The binder covers a surface of the Chloroflexota nucleoid-associated protein FI687_04000 where exposed methionine, leucine and threonine side chains lie beside a glycine-rich loop, bordered by acidic residues.

Target sequence: MNRKMLRQAQKQSEKFQKDMAKMQQKLDSEKVETSVGGGMVKAIINGNMKLTSLHIDPEVIDPNDVEMLQDLIVTAINDGIEQIQEISNKKMSSITSGLNIPGLNI

The starting design is a 91-residue helical minibinder that meets this surface mainly through its second helix.

Starting sequence: DLRRMRRDIRRLKRDLRRLLGEPNAGRAFVEALFLVRRVIRKFKGSDDPEVQRLVRELQRLSRKYRRINREGEGEEIRRGLEELVRDVERV

The predicted pose of the binder on its target:
């Protein structure tokens, strides 16, 4: 293996590692807020698919209709998960499309 | 109370028509049922017989569409929302 090819491969590996680290940092800071029931239920989902905040307005709490509150909560969370998944997919696609460099795998 | 309820029902109808345009049908359907149940909750303690009749009609609609809200998928949810909106228009 000639030294010029090794150095180029090492530089490409270092760039990929830096790009992945930047992507992970951006995902760690990504958040979405969803709102259902006219703002009565709000949820925040982060880039790691974690529910970090749930707001429930007391007006939506009805002991005789617990199922409505459950449906609002589930809908708010699933909507947030879908939005975060779309953000993550777009970012991952951007990184993987940049890896198609001719000659790297010689 | 009846005047207030008729005003709130007109606003409900307007809000439901807007929800037909929402791209997320599942979210729109949950929102629609929430709006109907909020009107029910506001007026179900009324002594006015006409208000009580309207409350019972809205309660009937809420029950009719509960299964679709819980178990529906894809086009079934969109059709269910359209039917709910049409049924509320007749109230």
């Amino acid at each position: 293996m000639n030294r010029k090819m090794l150095r180029q491969a090492q530089k490409q590996s270092e760039k990929f590692q830096k790009d992945m680290a930047k992507m992970q940092q951006k995902l760690d800071s990504e958040k979405v807020e969803t709102s259902v029931g006219g703002g009565m239920v709000k949820a925040i989902i982060n880039g790691n698919m974690k529910l970090t905040s749930l707001h429930i307005d007391p007006e939506v709490i009805d002991p005789n209709d617990v199922e409505m509150l459950q449906d609002l909560i589930v809908t708010a969370i699933n909507d947030g998960i879908e939005q975060i998944q779309e953000i993550s997919n777009k970012k991952m696609s951007s990184i993987t499309s940049g890896l198609n460099i001719p000659g790297l795998n010689i | 109370d009846l005047r207030r309820m008729r005003r709130d029902i007109r606003r409900l109808k307007r809000d439901l028509r807007r929800l037909l345009g929402e791209p997320n049908a599942g979210r729109a359907f949950v929102e629609a049922l929430f709006l109907v149940r909020r009107v029910i909750r506001k007026f179900k303690g009324s002594d006015d017989p006409e208000v009580q009749r309207l409350v019972r009609e809205l309660q009937r609609l809420s029950r009719k569409y509960r299964r679709i809200n819980r178990e529906g998928e894809g086009e079934e949810i969109r059709r269910g929302l359209e039917e709910l909106v049409r049924d509320v228009e007749r109230v």

All structures and binding effects described here are computed estimates, and confirming them would take experiments. Each step makes one substitution in the binder and compares the variant with the running best, which is initially the starting design. A substitution is carried forward only where stated.

## Step 1: V30F

Binder V30, in helix 2, rests against target L72 and T75. What V30F does is reduce predicted binding. The variant cannot be placed on the target with confidence, so its contacts are unknown, but an aromatic ring is probably too bulky for the space that valine fills.

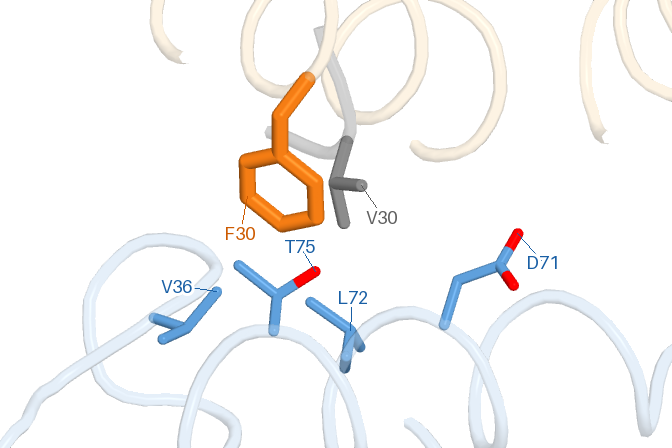
V30F near target V36, D71, L72 and T75, with the old side chain in gray, the new one in orange and target residues in blue. Here and below, any dashes link polar atoms that lie close in one sampled model; only those that persist from model to model count as bonds in the text.

## Step 2: R38H

Binder R38, in helix 2, only grazes target M40. With R38H, the binder is predicted to hold the target about as tightly as the running best. Histidine makes no lasting contact, while binder R70 gains one with target E67 and binder E31 loses some of its hold on the glycine loop. Position 38 appears peripheral.

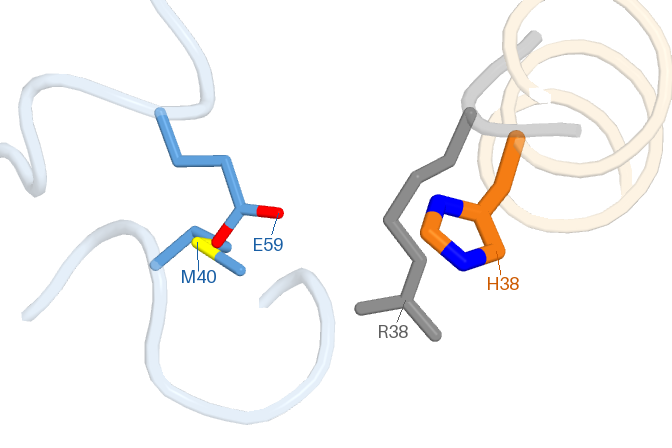
R38H with target M40 and E59.

## Step 3: V30S

V30S puts a small polar residue in place of the valine that touches target L72 and T75. The computed effect on binding is roughly neutral. Serine touches T75 and hydrogen-bonds to it but no longer reaches L72, and several neighboring contacts shift. The hydrogen bond may offset the lost nonpolar contact.

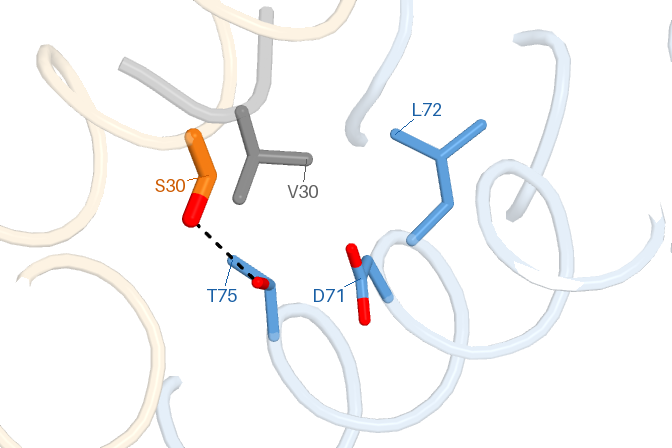
V30S with target D71, L72 and T75.

## Step 4: V30K

V30K replaces the same valine, against target L72 and T75, with a long, positively charged residue. Should it be made, recognition of the target is expected to deteriorate. No reliable bound arrangement emerges. Lysine's length and charge probably both fit poorly in this close, partly nonpolar site.

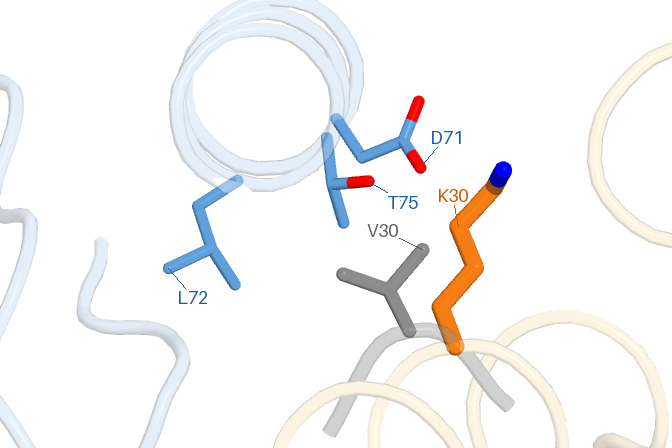
V30K with target D71, L72 and T75.

## Step 5: V30D

V30D introduces a short acidic side chain where valine meets target L72 and T75. The substitution lowers predicted binding, and the binder's placement becomes uncertain. Because aspartate is close to valine in size, charge is the likelier cause: a carboxylate would have to shed water close to target D71.

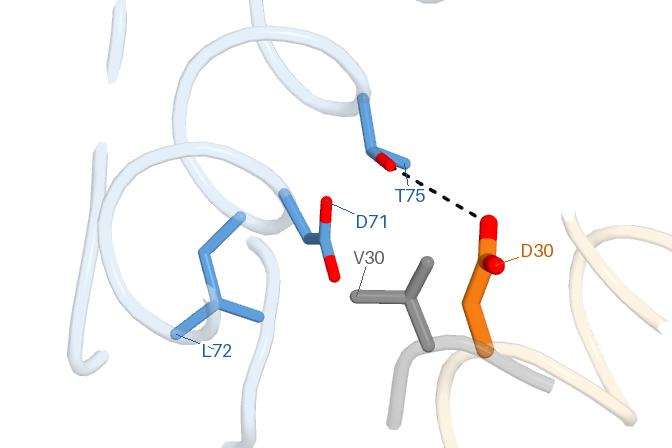
V30D with target D71, L72 and T75.

## Step 6: R27V

Binder R27, in helix 2, hydrogen-bonds to the backbone of target S35 and forms a salt bridge with target D79. With R27V, the modelled binder holds the target more tightly, and this variant becomes the running best. Valine gives up both polar interactions and lies against target T75 and D79. A compact side chain may fit here at less cost than a flexible arginine, whose exposed polar bonds compete with water.

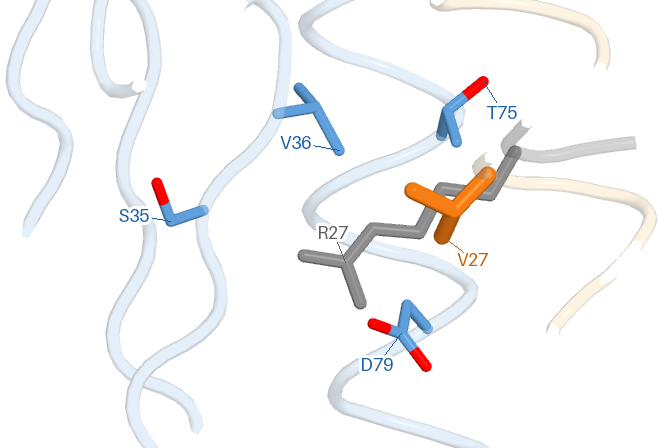
R27V with target S35, V36, T75 and D79.

## Step 7: V30R

In the running best, binder V30 touches target D71 as well as L72 and T75. The predicted effect of V30R is strongly detrimental. No dependable complex is obtained. Although arginine could in principle pair with D71, its bulk and charge probably keep the helix from seating.

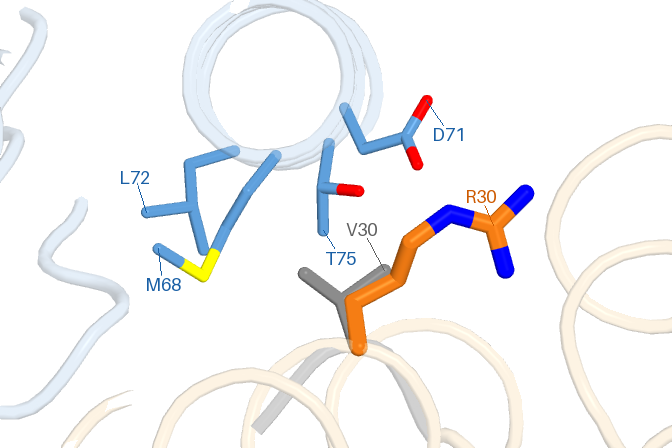
V30R with target M68, D71, L72 and T75.

## Step 8: R41P

Binder R41, late in helix 2, lies against target D62 and forms a salt bridge with it. Should R41P be made, recognition is expected to continue essentially unaltered. Proline has no persistent target contact, which suggests that this salt bridge contributes little. Proline usually disrupts helices, and its position toward the helix end may limit the cost.

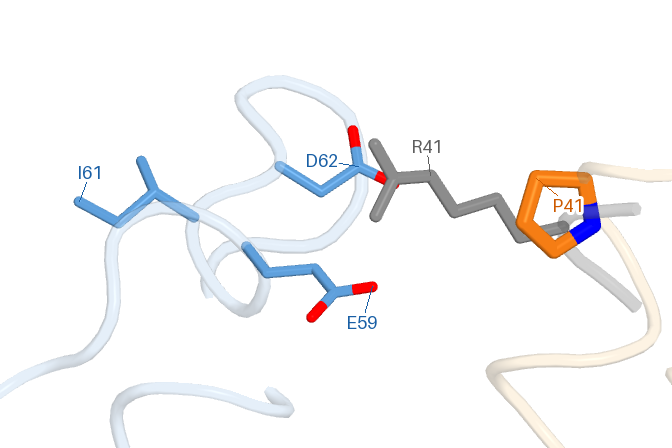
R41P with target E59, I61 and D62.

## Step 9: R37S

Binder R37, in helix 2, forms a salt bridge with target D65 and touches target M68. What R37S does is boost predicted binding by a large margin, and it is carried forward with R27V. Serine keeps the M68 contact without the salt bridge. Binder L33 and R66 now also reach M68, and binder R70 pairs with target D71. Removing the long side chain plausibly lets helices 2 and 3 settle around the methionine.

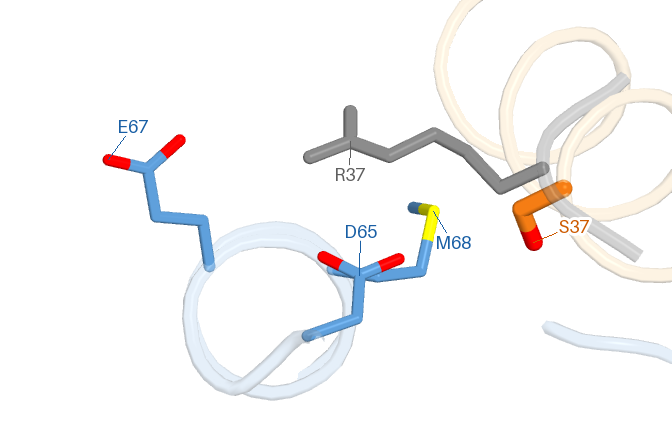
R37S with target D65, E67 and M68.

## Step 10: R70Y

Binder R70, in helix 3, touches target E67 and forms a salt bridge with target D71. With R70Y, the binder is predicted to hold the target more loosely. Tyrosine touches D71 and hydrogen-bonds to it, while binder L33 loses target M68. A neutral hydroxyl seems an incomplete replacement for a positive charge beside these acidic residues.

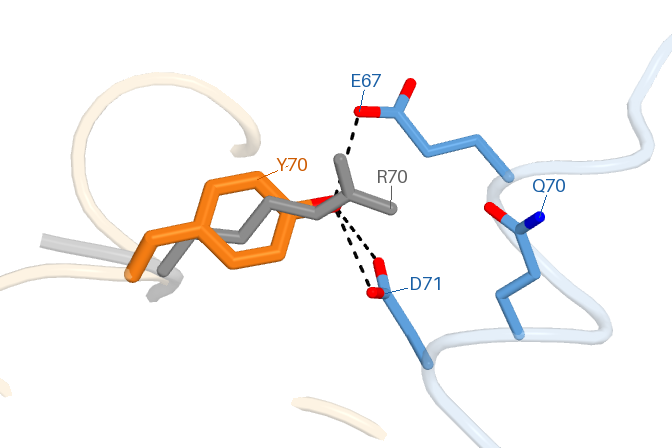
R70Y with target E67, Q70 and D71.

## Step 11: R11E

Binder R11, in helix 1, has no sustained contact with the target. The computed effect of R11E is about neutral. Glutamate makes no contact either, so the charge reversal is probably too far from the interface to matter.

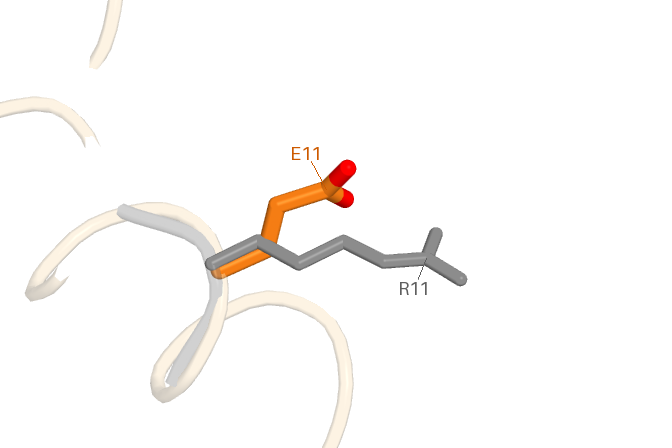
R11E, with no target residue close enough to be drawn.

## Step 12: R66H

Binder R66, in helix 3, pairs with target D65 and lies along target M68. Should R66H be made, modelled recognition deteriorates. Histidine trades both interactions for a hydrogen bond to target D71. Binder R41 loses target D62, while binder R70 gains hydrogen bonds to target Q70 and the E67 backbone. These new bonds apparently do not make up for the lost reach and charge.

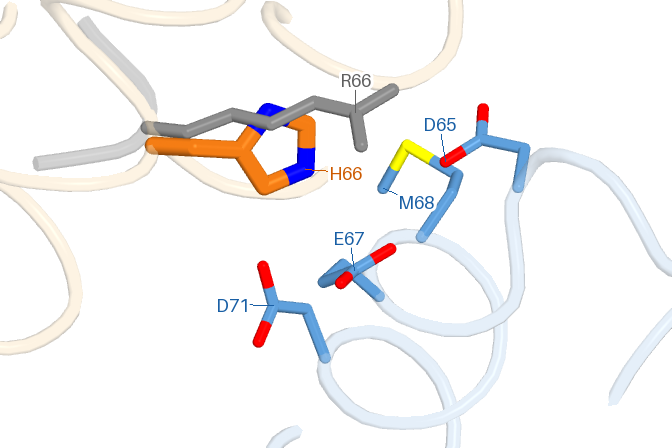
R66H with target D65, E67, M68 and D71.

## Step 13: R66K

R66K puts lysine in place of the arginine that spans target D65 and M68. The substitution leaves predicted binding much as it was, and the running best keeps arginine. Lysine reproduces both the salt bridge and the methionine contact, and binder S37 gains a hydrogen bond to D65. A positive charge on a long aliphatic stem seems to be the feature that counts.

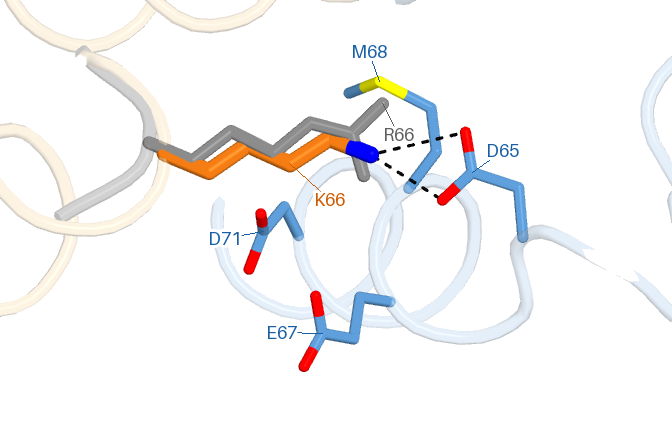
R66K with target D65, E67, M68 and D71.

## Step 14: A32G

Binder A32 lies in helix 2 but does not consistently touch the target. With A32G, the binder is expected to bind about as well as the running best. Glycine also stays clear of the target. Neither its flexibility nor the loss of the contact between binder R70 and target E67 appears to cost much.

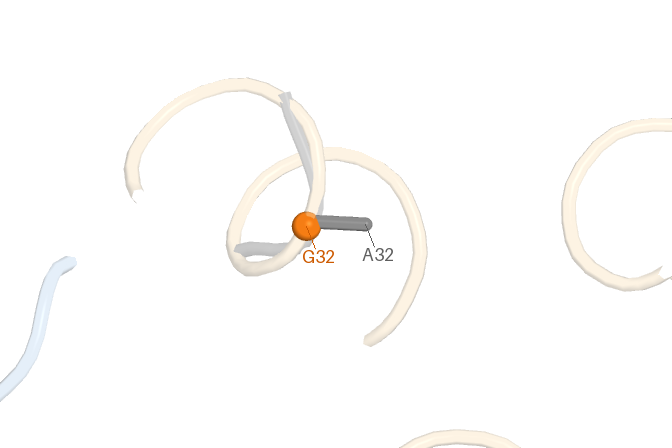
A32G, with no target residue near enough to be shown.

## Step 15: V30F

V30F is now made alongside R27V and R37S, where valine touches target D71, L72 and T75. Its predicted effect is strongly detrimental. As in step 1, the bound arrangement is uncertain. The penalty is larger this time, perhaps because a more closely seated interface has even less room for a ring.

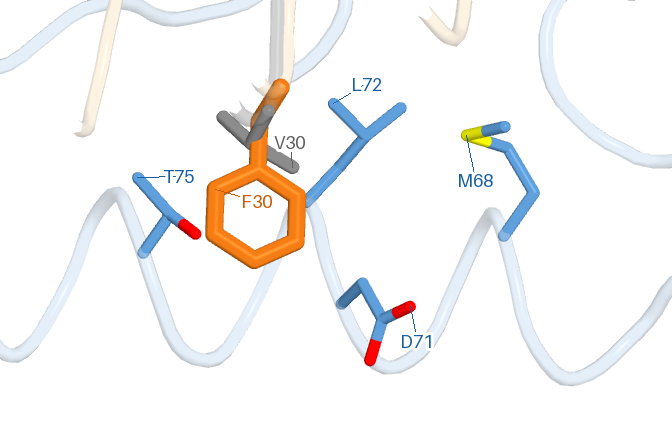
V30F with target M68, D71, L72 and T75.

## Step 16: R70F

R70F places a nonpolar ring where arginine touches target E67 and pairs with target D71. Should it be made, recognition is expected to deteriorate sharply. Phenylalanine finds no stable contact, binder L33 loses target M68, and binder E31 no longer rests against target G37. The ring offers neither arginine's charge nor tyrosine's hydroxyl, which may explain why it fares worst of the three.

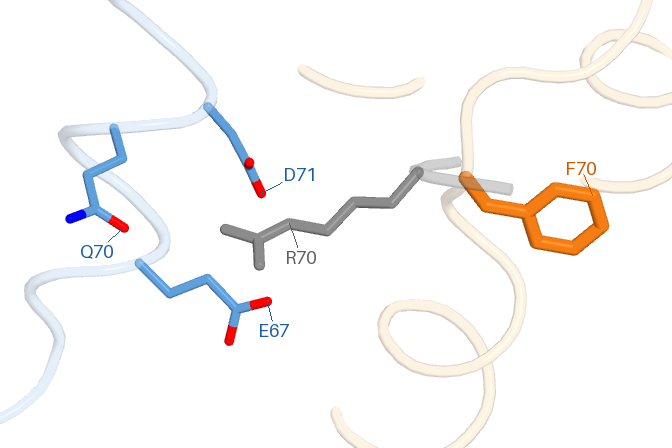
R70F with target E67, Q70 and D71.

## Step 17: L33H

Binder L33, in helix 2, sits against target M68. What L33H does is weaken predicted binding. Histidine still touches M68, but binder R66 no longer does, and binder R70 gains hydrogen bonds to target Q70 and the E67 backbone. A flat, polar ring is probably a poorer partner for methionine than leucine is.

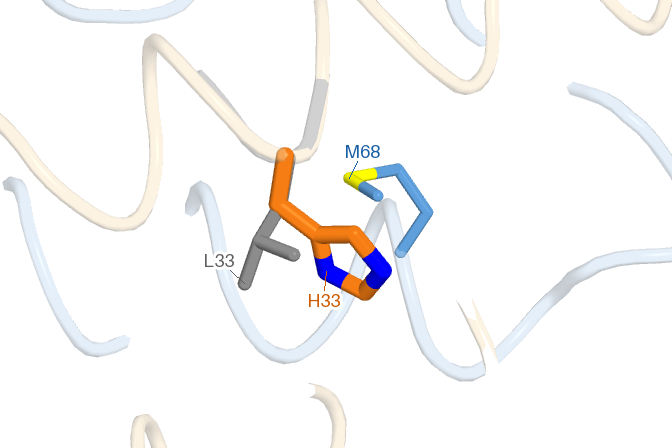
L33H with target M68.

## Step 18: E31D

Binder E31, in helix 2, touches target G37 and hydrogen-bonds to its backbone. With E31D, the binder is predicted to hold the target more tightly, and the substitution joins the running best. Aspartate keeps the hydrogen bond, binder V30 gains contact with target V36, and binder R70 no longer lies against target E67. Making the same bond with a shorter side chain may draw helix 2 toward the glycine loop.

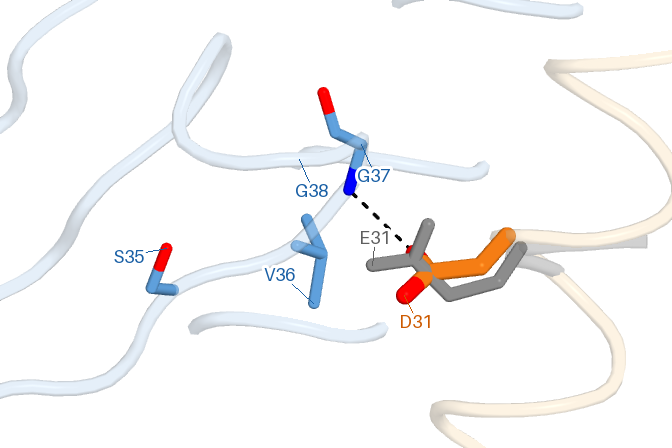
E31D with target S35, V36, G37 and G38.

## Step 19: L16N

Binder L16, in helix 1, makes no lasting contact with the target. The computed effect of L16N is roughly neutral, so leucine stays. Asparagine likewise lies away from the interface, which probably explains the result, although this does not establish that the binder's own stability is unaffected.

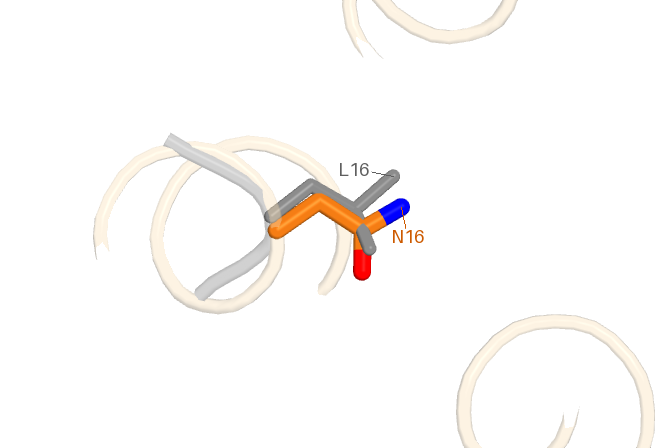
L16N, with no target residue within drawing distance.

## The final design and its interface

The best design overall carries R27V, E31D and R37S, and is predicted to bind far better than the start.

Final sequence: DLRRMRRDIRRLKRDLRRLLGEPNAGVAFVDALFLVSRVIRKFKGSDDPEVQRLVRELQRLSRKYRRINREGEGEEIRRGLEELVRDVERV

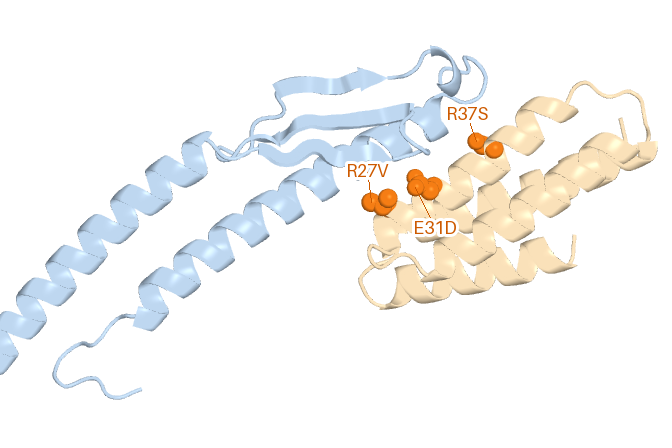
The whole final complex, with the target in pale blue, the binder in pale orange and the side chains that differ from the start as orange spheres.

In this confidently modelled complex, helix 2 supplies the nonpolar center. Binder V30 meets target V36, D71, L72 and T75, while binder L33 and S37 flank target M68. Binder F34 spans target G37, M40, V60, M68 and L72, and binder N24 hydrogen-bonds to target D79, although neither position is tested by substitution. From helix 3, binder R66 forms a salt bridge with target D65, and binder R70 with target E67 and D71.

Along helix 2, the predictions favor compact side chains around F34: valine at binder position 27, valine or serine at 30, aspartate at 31 for the backbone of the glycine loop, and serine at 37. They also favor leucine over histidine at 33. On helix 3, they favor long, positive side chains that reach the acidic border, namely arginine or lysine at 66 and arginine at 70. Binder positions 11, 16, 32, 38 and 41 each tolerate the one substitution tried.

The predictions disfavor bulk or charge at 30, histidine at 66, and aromatic rings at 70. They also disfavor arginine at 27 and 37 despite the salt bridges it forms there, which suggests that this acidic surface rewards positive charge only where it leaves room for a close nonpolar fit.